The target is a DUF5678 domain-containing protein from Planctomycetota.

Target sequence: MRKPDVTIRGTRHASAQEAIAQVSVSRDNHAIVVGGTYLSVAKAEAERLEASGIPFAYLCVRDGRIVTVPVHD

Starting minibinder: SLVEKIYRELSKRSKEKYNFDISVVLDESGTILIYIYYLKGQRKKAMEFVDDILDYLDDNEINGYKIIITLERRKKPSQ

The two are predicted to dock like this:
Amino acid sequence: MRKPDVTIRGTRHASAQEAIAQVSVSRDNHAIVVGGTYLSVAKAEAERLEASGIPFAYLCVRDGRIVTVPVHD
Amino acid sequence: SLVEKIYRELSKRSKEKYNFDISVVLDESGTILIYIYYLKGQRKKAMEFVDDILDYLDDNEINGYKIIITLERRKKPSQ
């Protein structure tokens, strides 16, 4: 198997903007990109992915612009 | 072009202070994609460069475009 078979719980979106639009304090969630796929996921799911070593990036808004920040330093 | 102007200025600023490789692309939807390539352990410094880029964009009134700034890790810088 050339890539890990990882099930990710979340909602798939067509764009970074749509994923970000689903983020709120009340939902306690994040917008991320994994392998070119935009998702909104619960905070716990993002933490699980990070602990598992899955490469992904958080989608953030900074000064009204989208910034993609990889989880790995 | 605007993309070339942004690329030259950001490359200049990076060379002066950060030494990160940069890529700037206009996609088919009209979104300006700015890539910052950083080395292991330098993500925080790359975020400082993101702040400088945001200031540049504001100072030059580069508005009316969707802009996505992407940090991407590389094992070593390009030449």
């Amino acid at each position: 198997m050339r890539k890990p078979d990882v099930t990710i719980r979340g909602t798939r979106h067509a764009s970074a903007q749509e994923a970000i639009a689903q983020v709120s304090v009340s939902r306690d969630n994040h917008a991320i990109v994994v392998g070119g796929t935009y998702l909104s996921v619960a905070k716990a799911e993002a933490e699980r992915l990070e602990a598992s070593g899955i490469p992904f990036a958080y989608l953030c808004v900074r000064d009204g612009r989208i910034v993609t920040v990889p989880v790995h330093d | 072009s605007l993309v070339e102007k942004i690329y030259r200025e950001l490359s200049k600023r990076s060379k002066e202070k950060y030494n990160f490789d940069i890529s700037v692309v206009l996609d088919e939807s009209g979104t300006i994609l700015i890539y910052i390539y950083y080395l292991k352990g330098q993500r925080k410094k790359a975020m400082e460069f993101v702040d400088d880029i945001l200031d540049y964009l504001d100072d030059n009134e580069i508005n009316g475009y969707k802009i996505i700034i992407t940090l991407e890790r590389r094992k070593k810088p390009s030449q």

The structures and binding effects described here may be plausible, but all are computed and none is measured.

The first step changes binder threonine 70 to isoleucine. Predicted binding is compared with the reference, the best design so far, and the result is a large loss. Both side chains rest against target Thr68 from the binder's third strand. Elsewhere, hydrogen bonds to target His72 and Asp73 disappear while other contacts form, so the contacts give no clear cause. The starting design remains the reference.

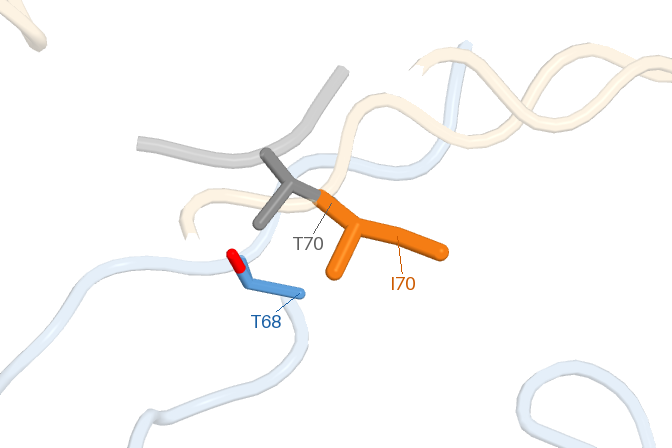
Threonine 70 to isoleucine beside target Thr68, with the old side chain gray, the new one orange and target residues blue. Here and below, any dashes link polar atoms that lie close in one sampled model; the text follows the consensus of the predictions, so the two can differ.

Next come glutamine 42 to glutamate, leucine 71 to threonine and glutamate 72 to arginine. Together they greatly weaken the predicted association. In the reference, the backbone of binder Gln42 bonds to target Asp73, and binder Leu71 pairs with target Thr68 while touching target Pro70. The variant cannot be placed reliably, and no single edit can be blamed.

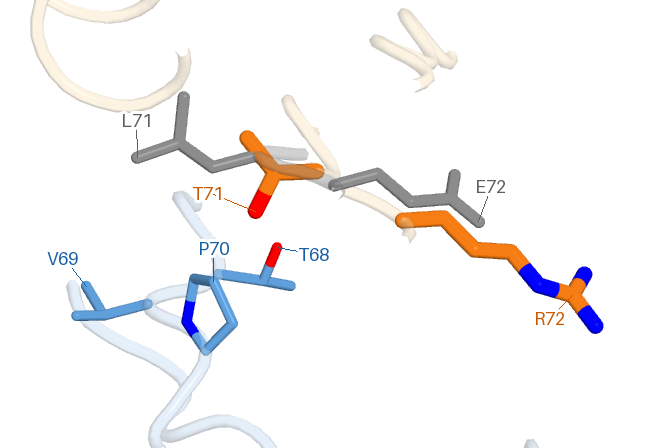
Leucine 71 to threonine and glutamate 72 to arginine, with target Thr68, Val69 and Pro70.

Following aspartate 58 to isoleucine and asparagine 63 to alanine, the binder is expected to bind far less tightly. Binder Asp58, in the second helix, forms a salt bridge with target Arg65, which binder Asn63 only grazes. Removing both polar groups may leave that arginine poorly matched, but the variant's position is too uncertain to tell.

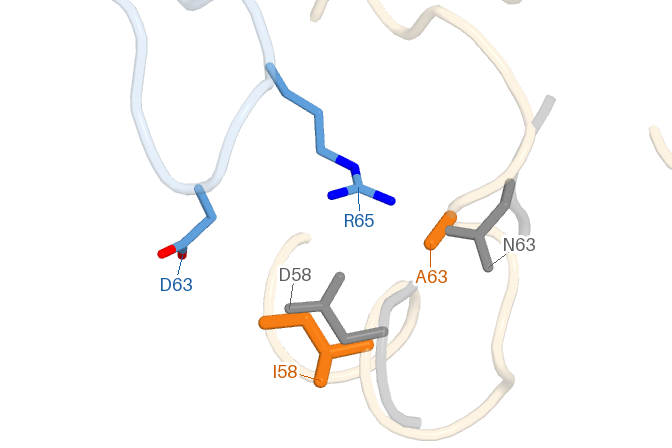
Aspartate 58 to isoleucine and asparagine 63 to alanine, with target Asp63 and Arg65.

Taken alone, lysine 66 to alanine pushes predicted binding downward. Binder Lys66 extends from a loop to lie against target Gln17, whereas alanine hardly reaches it. The long side chain probably supplies useful contact with this target helix.

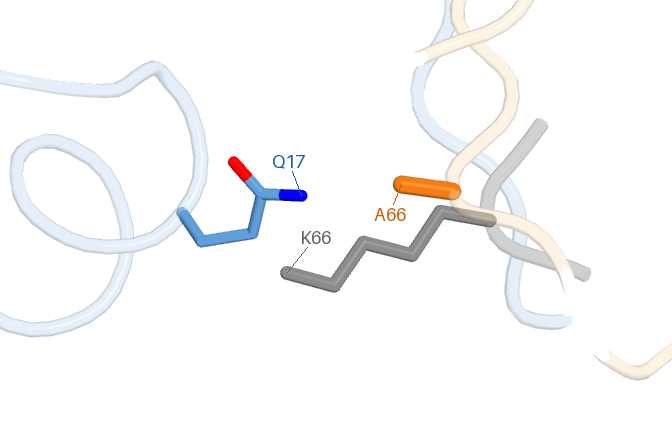
Lysine 66 to alanine beside target Gln17.

I'd call tyrosine 38 to tryptophan a predicted winner. From the binder's second strand, both rings lie against target Pro70 and Asp73. Tryptophan gives up tyrosine's hydrogen bond to the backbone of target His72, but its broader face may cover this patch better. Binder Ile69 also gains contact with target Val67, while binder Arg43 loses some hydrogen bonds. The Trp38 design becomes the reference.

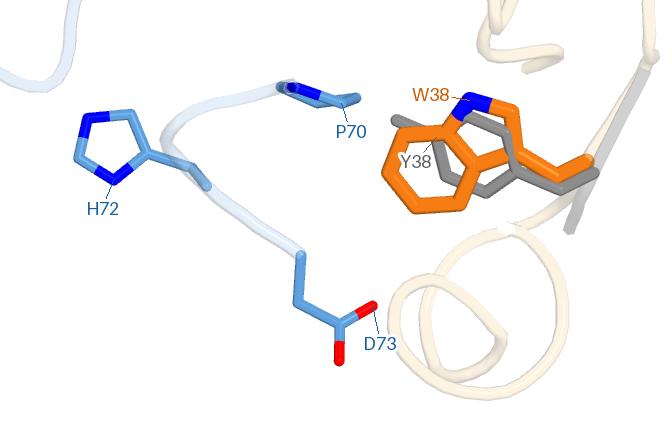
Tyrosine 38 to tryptophan near target Pro70, His72 and Asp73, with the old binder laid onto the new pose.

The next step evaluates aspartate 58 to threonine, threonine 70 to phenylalanine and leucine 71 to threonine. This binder is predicted to bind about as strongly as the reference. Binder Thr58 loses the salt bridge to target Arg65 but also escapes the negative charge of target Asp63. Binder Phe70 stays against target Thr68, to which binder Thr71 adds hydrogen bonding. Gains and losses may cancel, and the reference stands.

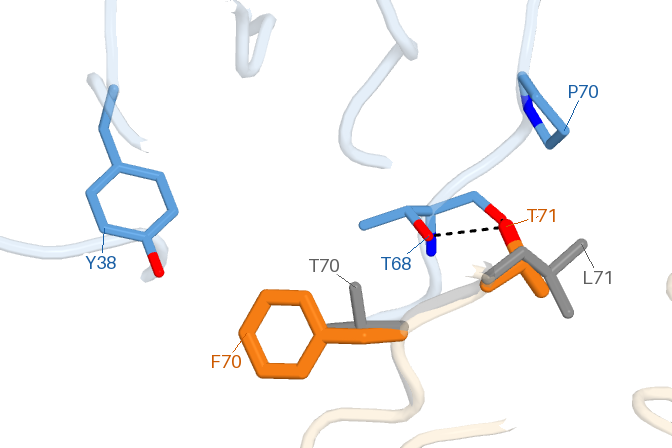
Leucine 71 to threonine and threonine 70 to phenylalanine, with target Tyr38, Thr68 and Pro70.

For leucine 71 to proline alone, the computed result is a large loss in binding. Binder Leu71 makes a backbone hydrogen bond to target Thr68 and touches target Pro70. Proline has no backbone NH to donate, but without a dependable model of the complex, the cause of the loss remains open.

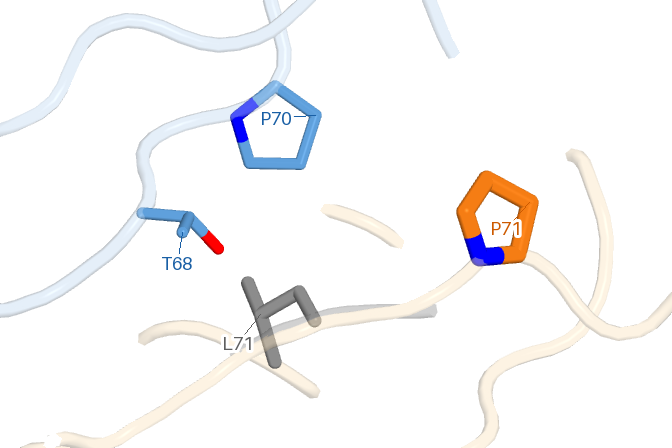
Leucine 71 to proline near target Thr68 and Pro70, with the variant laid onto the earlier design's pose.

Methionine 47 to glutamate, aspartate 58 to asparagine and leucine 71 to threonine together weaken the predicted association sharply. Binder Glu47 brings a charge near the nonpolar target residues Val69 and Pro70. Binder Asn58 trades its salt bridge for hydrogen bonds to target Asp63 and Arg65, and binder Thr71 bonds to target Thr68 but leaves Pro70. Lost nonpolar contact and an ill-suited charge could both contribute.

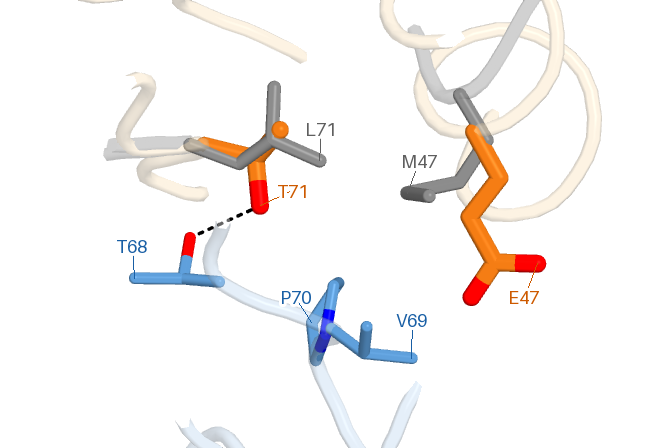
Leucine 71 to threonine and methionine 47 to glutamate, with target Thr68, Val69 and Pro70.

Following isoleucine 62 to leucine and isoleucine 68 to phenylalanine, the binder is expected to hold the target much less tightly. Binder Leu62 keeps the backbone bond to target Arg65, and binder Phe68 reaches target Ala16 as well as Ile66. However, binder Ile67 loses its backbone pairing with target Ile66, and binder Asp58 loses its salt bridge. The bulky ring may be prying the paired strands apart.

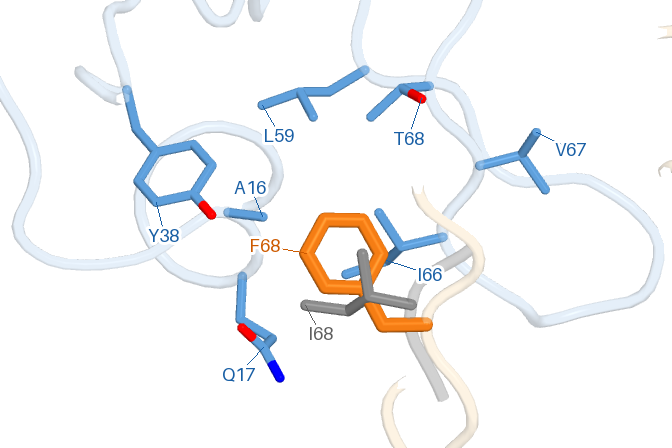
Isoleucine 68 to phenylalanine among target residues including Ala16, Ile66 and Thr68.

As a set, glutamate 28 to serine, threonine 70 to valine and leucine 71 to proline push predicted binding upward. Binder position 28 has no lasting target contact, and binder Val70 stays against target Thr68. Binder Pro71 gives up the backbone hydrogen bond but nestles against target Thr68 and Pro70, while binder Arg43 and Met47 gain contact with target Pro70 and Val69, respectively. Since proline alone fared badly, its effect seems to depend on the accompanying edits. All three enter the reference.

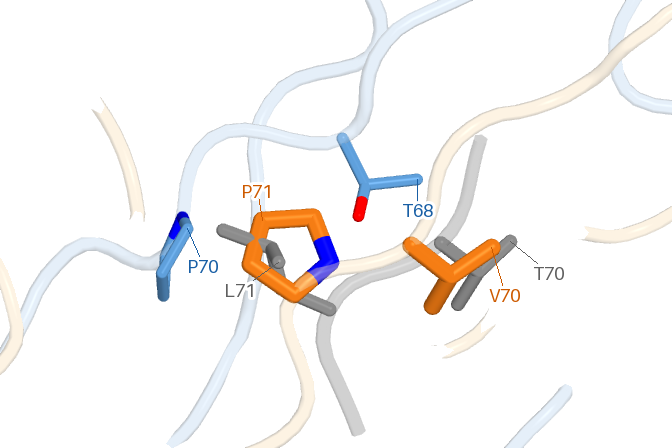
Leucine 71 to proline and threonine 70 to valine, with target Thr68 and Pro70.

I'd call the pairing of valine 70 to isoleucine and proline 71 to leucine a predicted loser. Binder Ile70 still touches target Thr68, and binder Leu71 restores the backbone bond to it. Yet binder Arg43 and Met47 lose the contacts they just gained, suggesting that the overall fit counts for more than that bond.

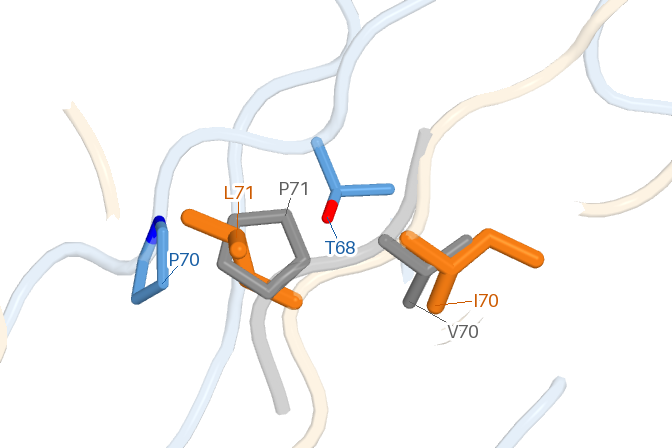
Proline 71 to leucine and valine 70 to isoleucine, with target Thr68 and Pro70.

The following step evaluates methionine 47 to leucine and lysine 75 to glutamate. This binder is predicted to bind more strongly than the reference. Binder Leu47 keeps methionine's contact with target Val69, while loop position 75 stays clear of the target. Binder Asn63 gains a hydrogen bond to target Arg65, and binder Arg43 loses its packing against target Pro70. The less flexible leucine may help, as may the charge reversal, but their effects are not separated. Both are carried forward.

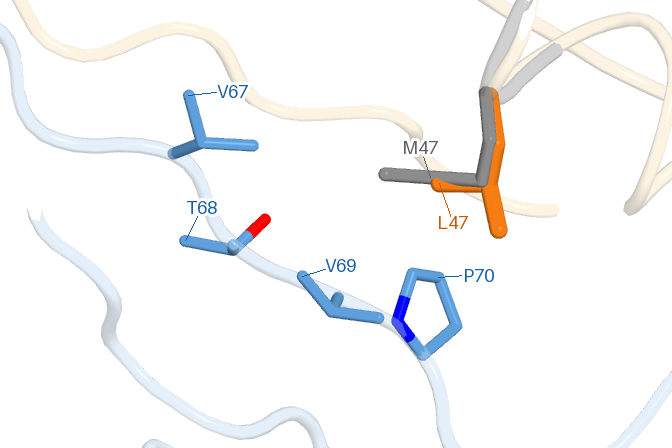
Methionine 47 to leucine beside target Val67, Thr68, Val69 and Pro70.

For valine 50 to serine, the predicted result is a loss in binding. Binder Val50 sits against target Val67, which the small, polar serine scarcely meets. Binder Leu54 picks up contact with that valine, apparently without making up for the lost hydrophobic pairing.

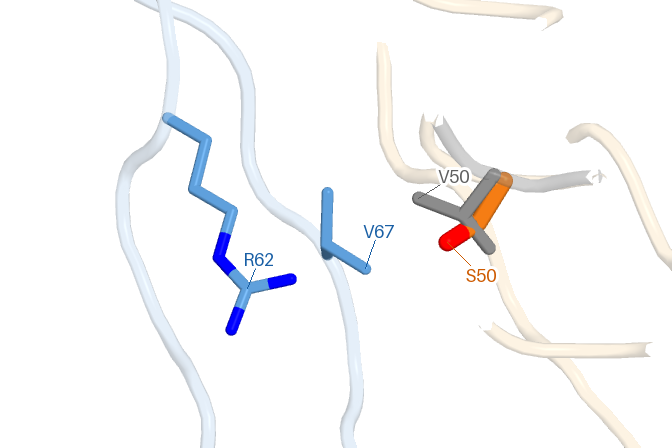
Valine 50 to serine near target Arg62 and Val67.

Relative to the reference, tryptophan 38 to leucine, leucine 54 to aspartate and isoleucine 68 to leucine greatly weaken the modelled association. The binder adopts a different pose, with Leu38 off the target. Binder Asp54 forms a salt bridge with target Arg2, where leucine lay along target Arg62 and Arg65, and binder Leu68 meets target Val6 and Ile54 instead of Ile66. Losing the aromatic ring and charging the helix face may together undo the original site.

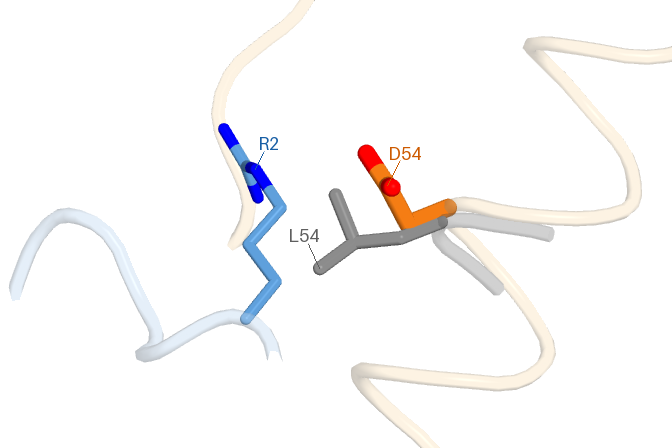
Leucine 54 to aspartate beside target Arg2, with the old binder laid onto the new pose.

Following tryptophan 38 to tyrosine and proline 71 to leucine, the binder is expected to bind far less tightly. These reversions restore hydrogen bonds to target His72 and Thr68. However, binder Tyr38 lacks tryptophan's contact with target Asp73, binder Leu71 lacks proline's packing against target Thr68, and binder Asn63 and Ile67 let go of target Arg65. Again, recovered hydrogen bonds do not seem to compensate.

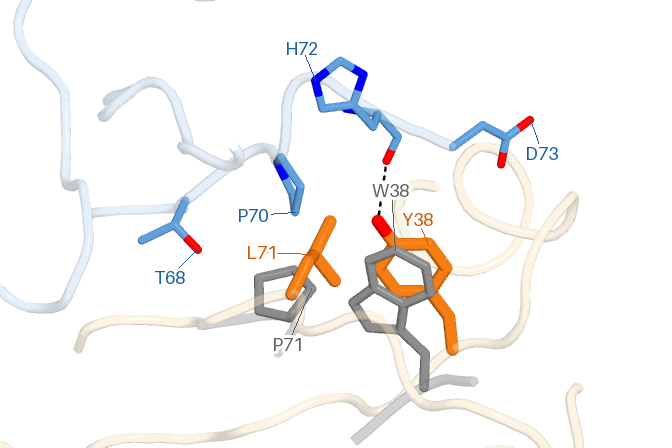
Tryptophan 38 to tyrosine and proline 71 to leucine, with target Thr68, Pro70, His72 and Asp73.

Combined, aspartate 51 to glycine, isoleucine 62 to serine and valine 70 to phenylalanine push predicted binding downward. Binder Gly51 loses the salt bridge to target Arg62 and may loosen the helix, while binder Ser62 loses the backbone bond to target Arg65. Binder Phe70 meets target Thr68 more fully than valine now does, but this probably cannot offset a weaker hold on both arginines.

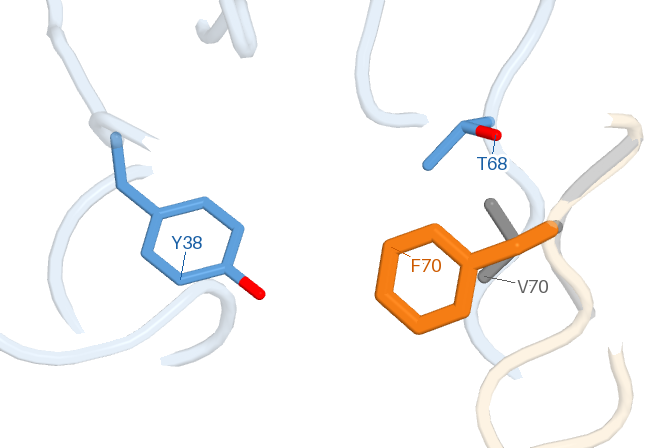
Valine 70 to phenylalanine near target Tyr38 and Thr68.

I'd call proline 71 to alanine a predicted loser, by a wide margin. Binder Ala71 regains the backbone bond to target Thr68 and still touches target Pro70, but lacks the ring's contact with Thr68. This isolated edit supports proline in the present background, perhaps for its shape and rigidity.

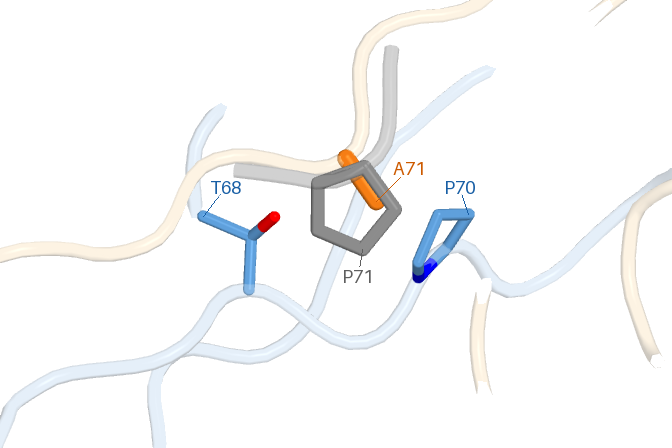
Proline 71 to alanine beside target Thr68 and Pro70.

Another step evaluates serine 14 to asparagine, tryptophan 38 to tyrosine and asparagine 63 to aspartate. This binder is predicted to bind more weakly than the reference. Binder position 14 is away from the interface, and binder Asp63 turns a hydrogen bond with target Arg65 into a salt bridge. Binder Tyr38 again trades contact with target Asp73 for a bond to target His72. The loss fits a preference for tryptophan, though the other edits may contribute.

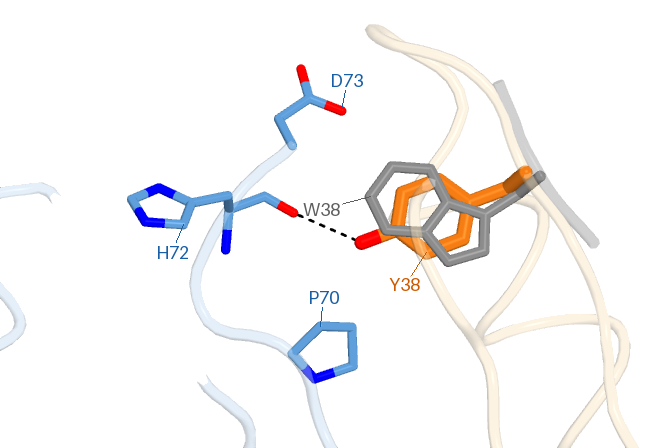
Tryptophan 38 to tyrosine beside target Pro70, His72 and Asp73.

For valine 50 to glutamate, aspartate 58 to asparagine and asparagine 63 to aspartate, the computed result is a large loss in binding. No trustworthy pose emerges. In the reference, binder Val50 covers target Val67, while binder Asp58 and Asn63 hold target Arg65. A charge facing that valine is a plausible problem, though it is not tested alone.

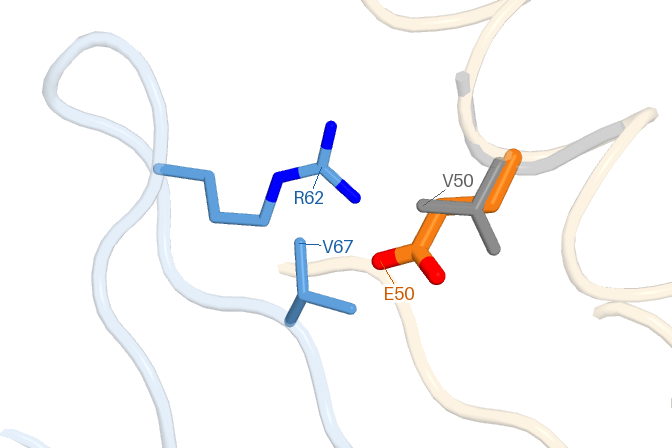
Valine 50 to glutamate near target Arg62 and Val67, with the variant laid onto the earlier design's pose.

The best design overall is the reference set by methionine 47 to leucine and lysine 75 to glutamate, and it also carries Ser28, Trp38, Val70 and Pro71. Its interface is modelled with confidence, and it is predicted to bind far better than the starting design.

Final sequence: SLVEKIYRELSKRSKEKYNFDISVVLDSSGTILIYIYWLKGQRKKALEFVDDILDYLDDNEINGYKIIIVPERREKPSQ

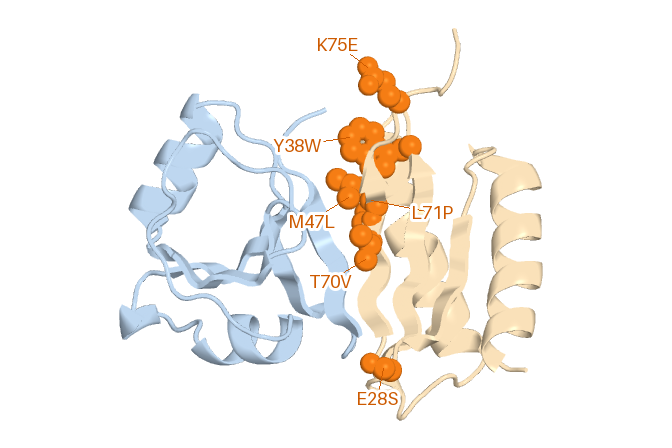
The final complex, with the target pale blue, the binder pale orange and side chains that differ from the start as orange spheres.

The predictions favor a binder that pairs its strand, through Ile67 and Ile69, with the backbone of target Ile66 and Thr68. Beside that pairing they favor isoleucine at binder position 68 and proline at 71, the proline only in the company of Val70 and Ser28. Tryptophan at binder position 38 suits target Pro70 and Asp73, and a long side chain at 66 helps reach target Gln17.

Along the binder's helix, the predictions favor nonpolar Leu47 and Val50 against target Val69 and Val67, with Leu54 lying along target Arg62 and Arg65. The best design meets those arginines with Asp51 and Asp58, helped by Asn63 and the backbone of Ile62, although Asp58 is replaced in one combination without a net predicted loss. The predictions argue against polar or charged side chains on the nonpolar helix face, probably against a bulky ring at binder position 68, and against giving up close packing just to gain a hydrogen bond.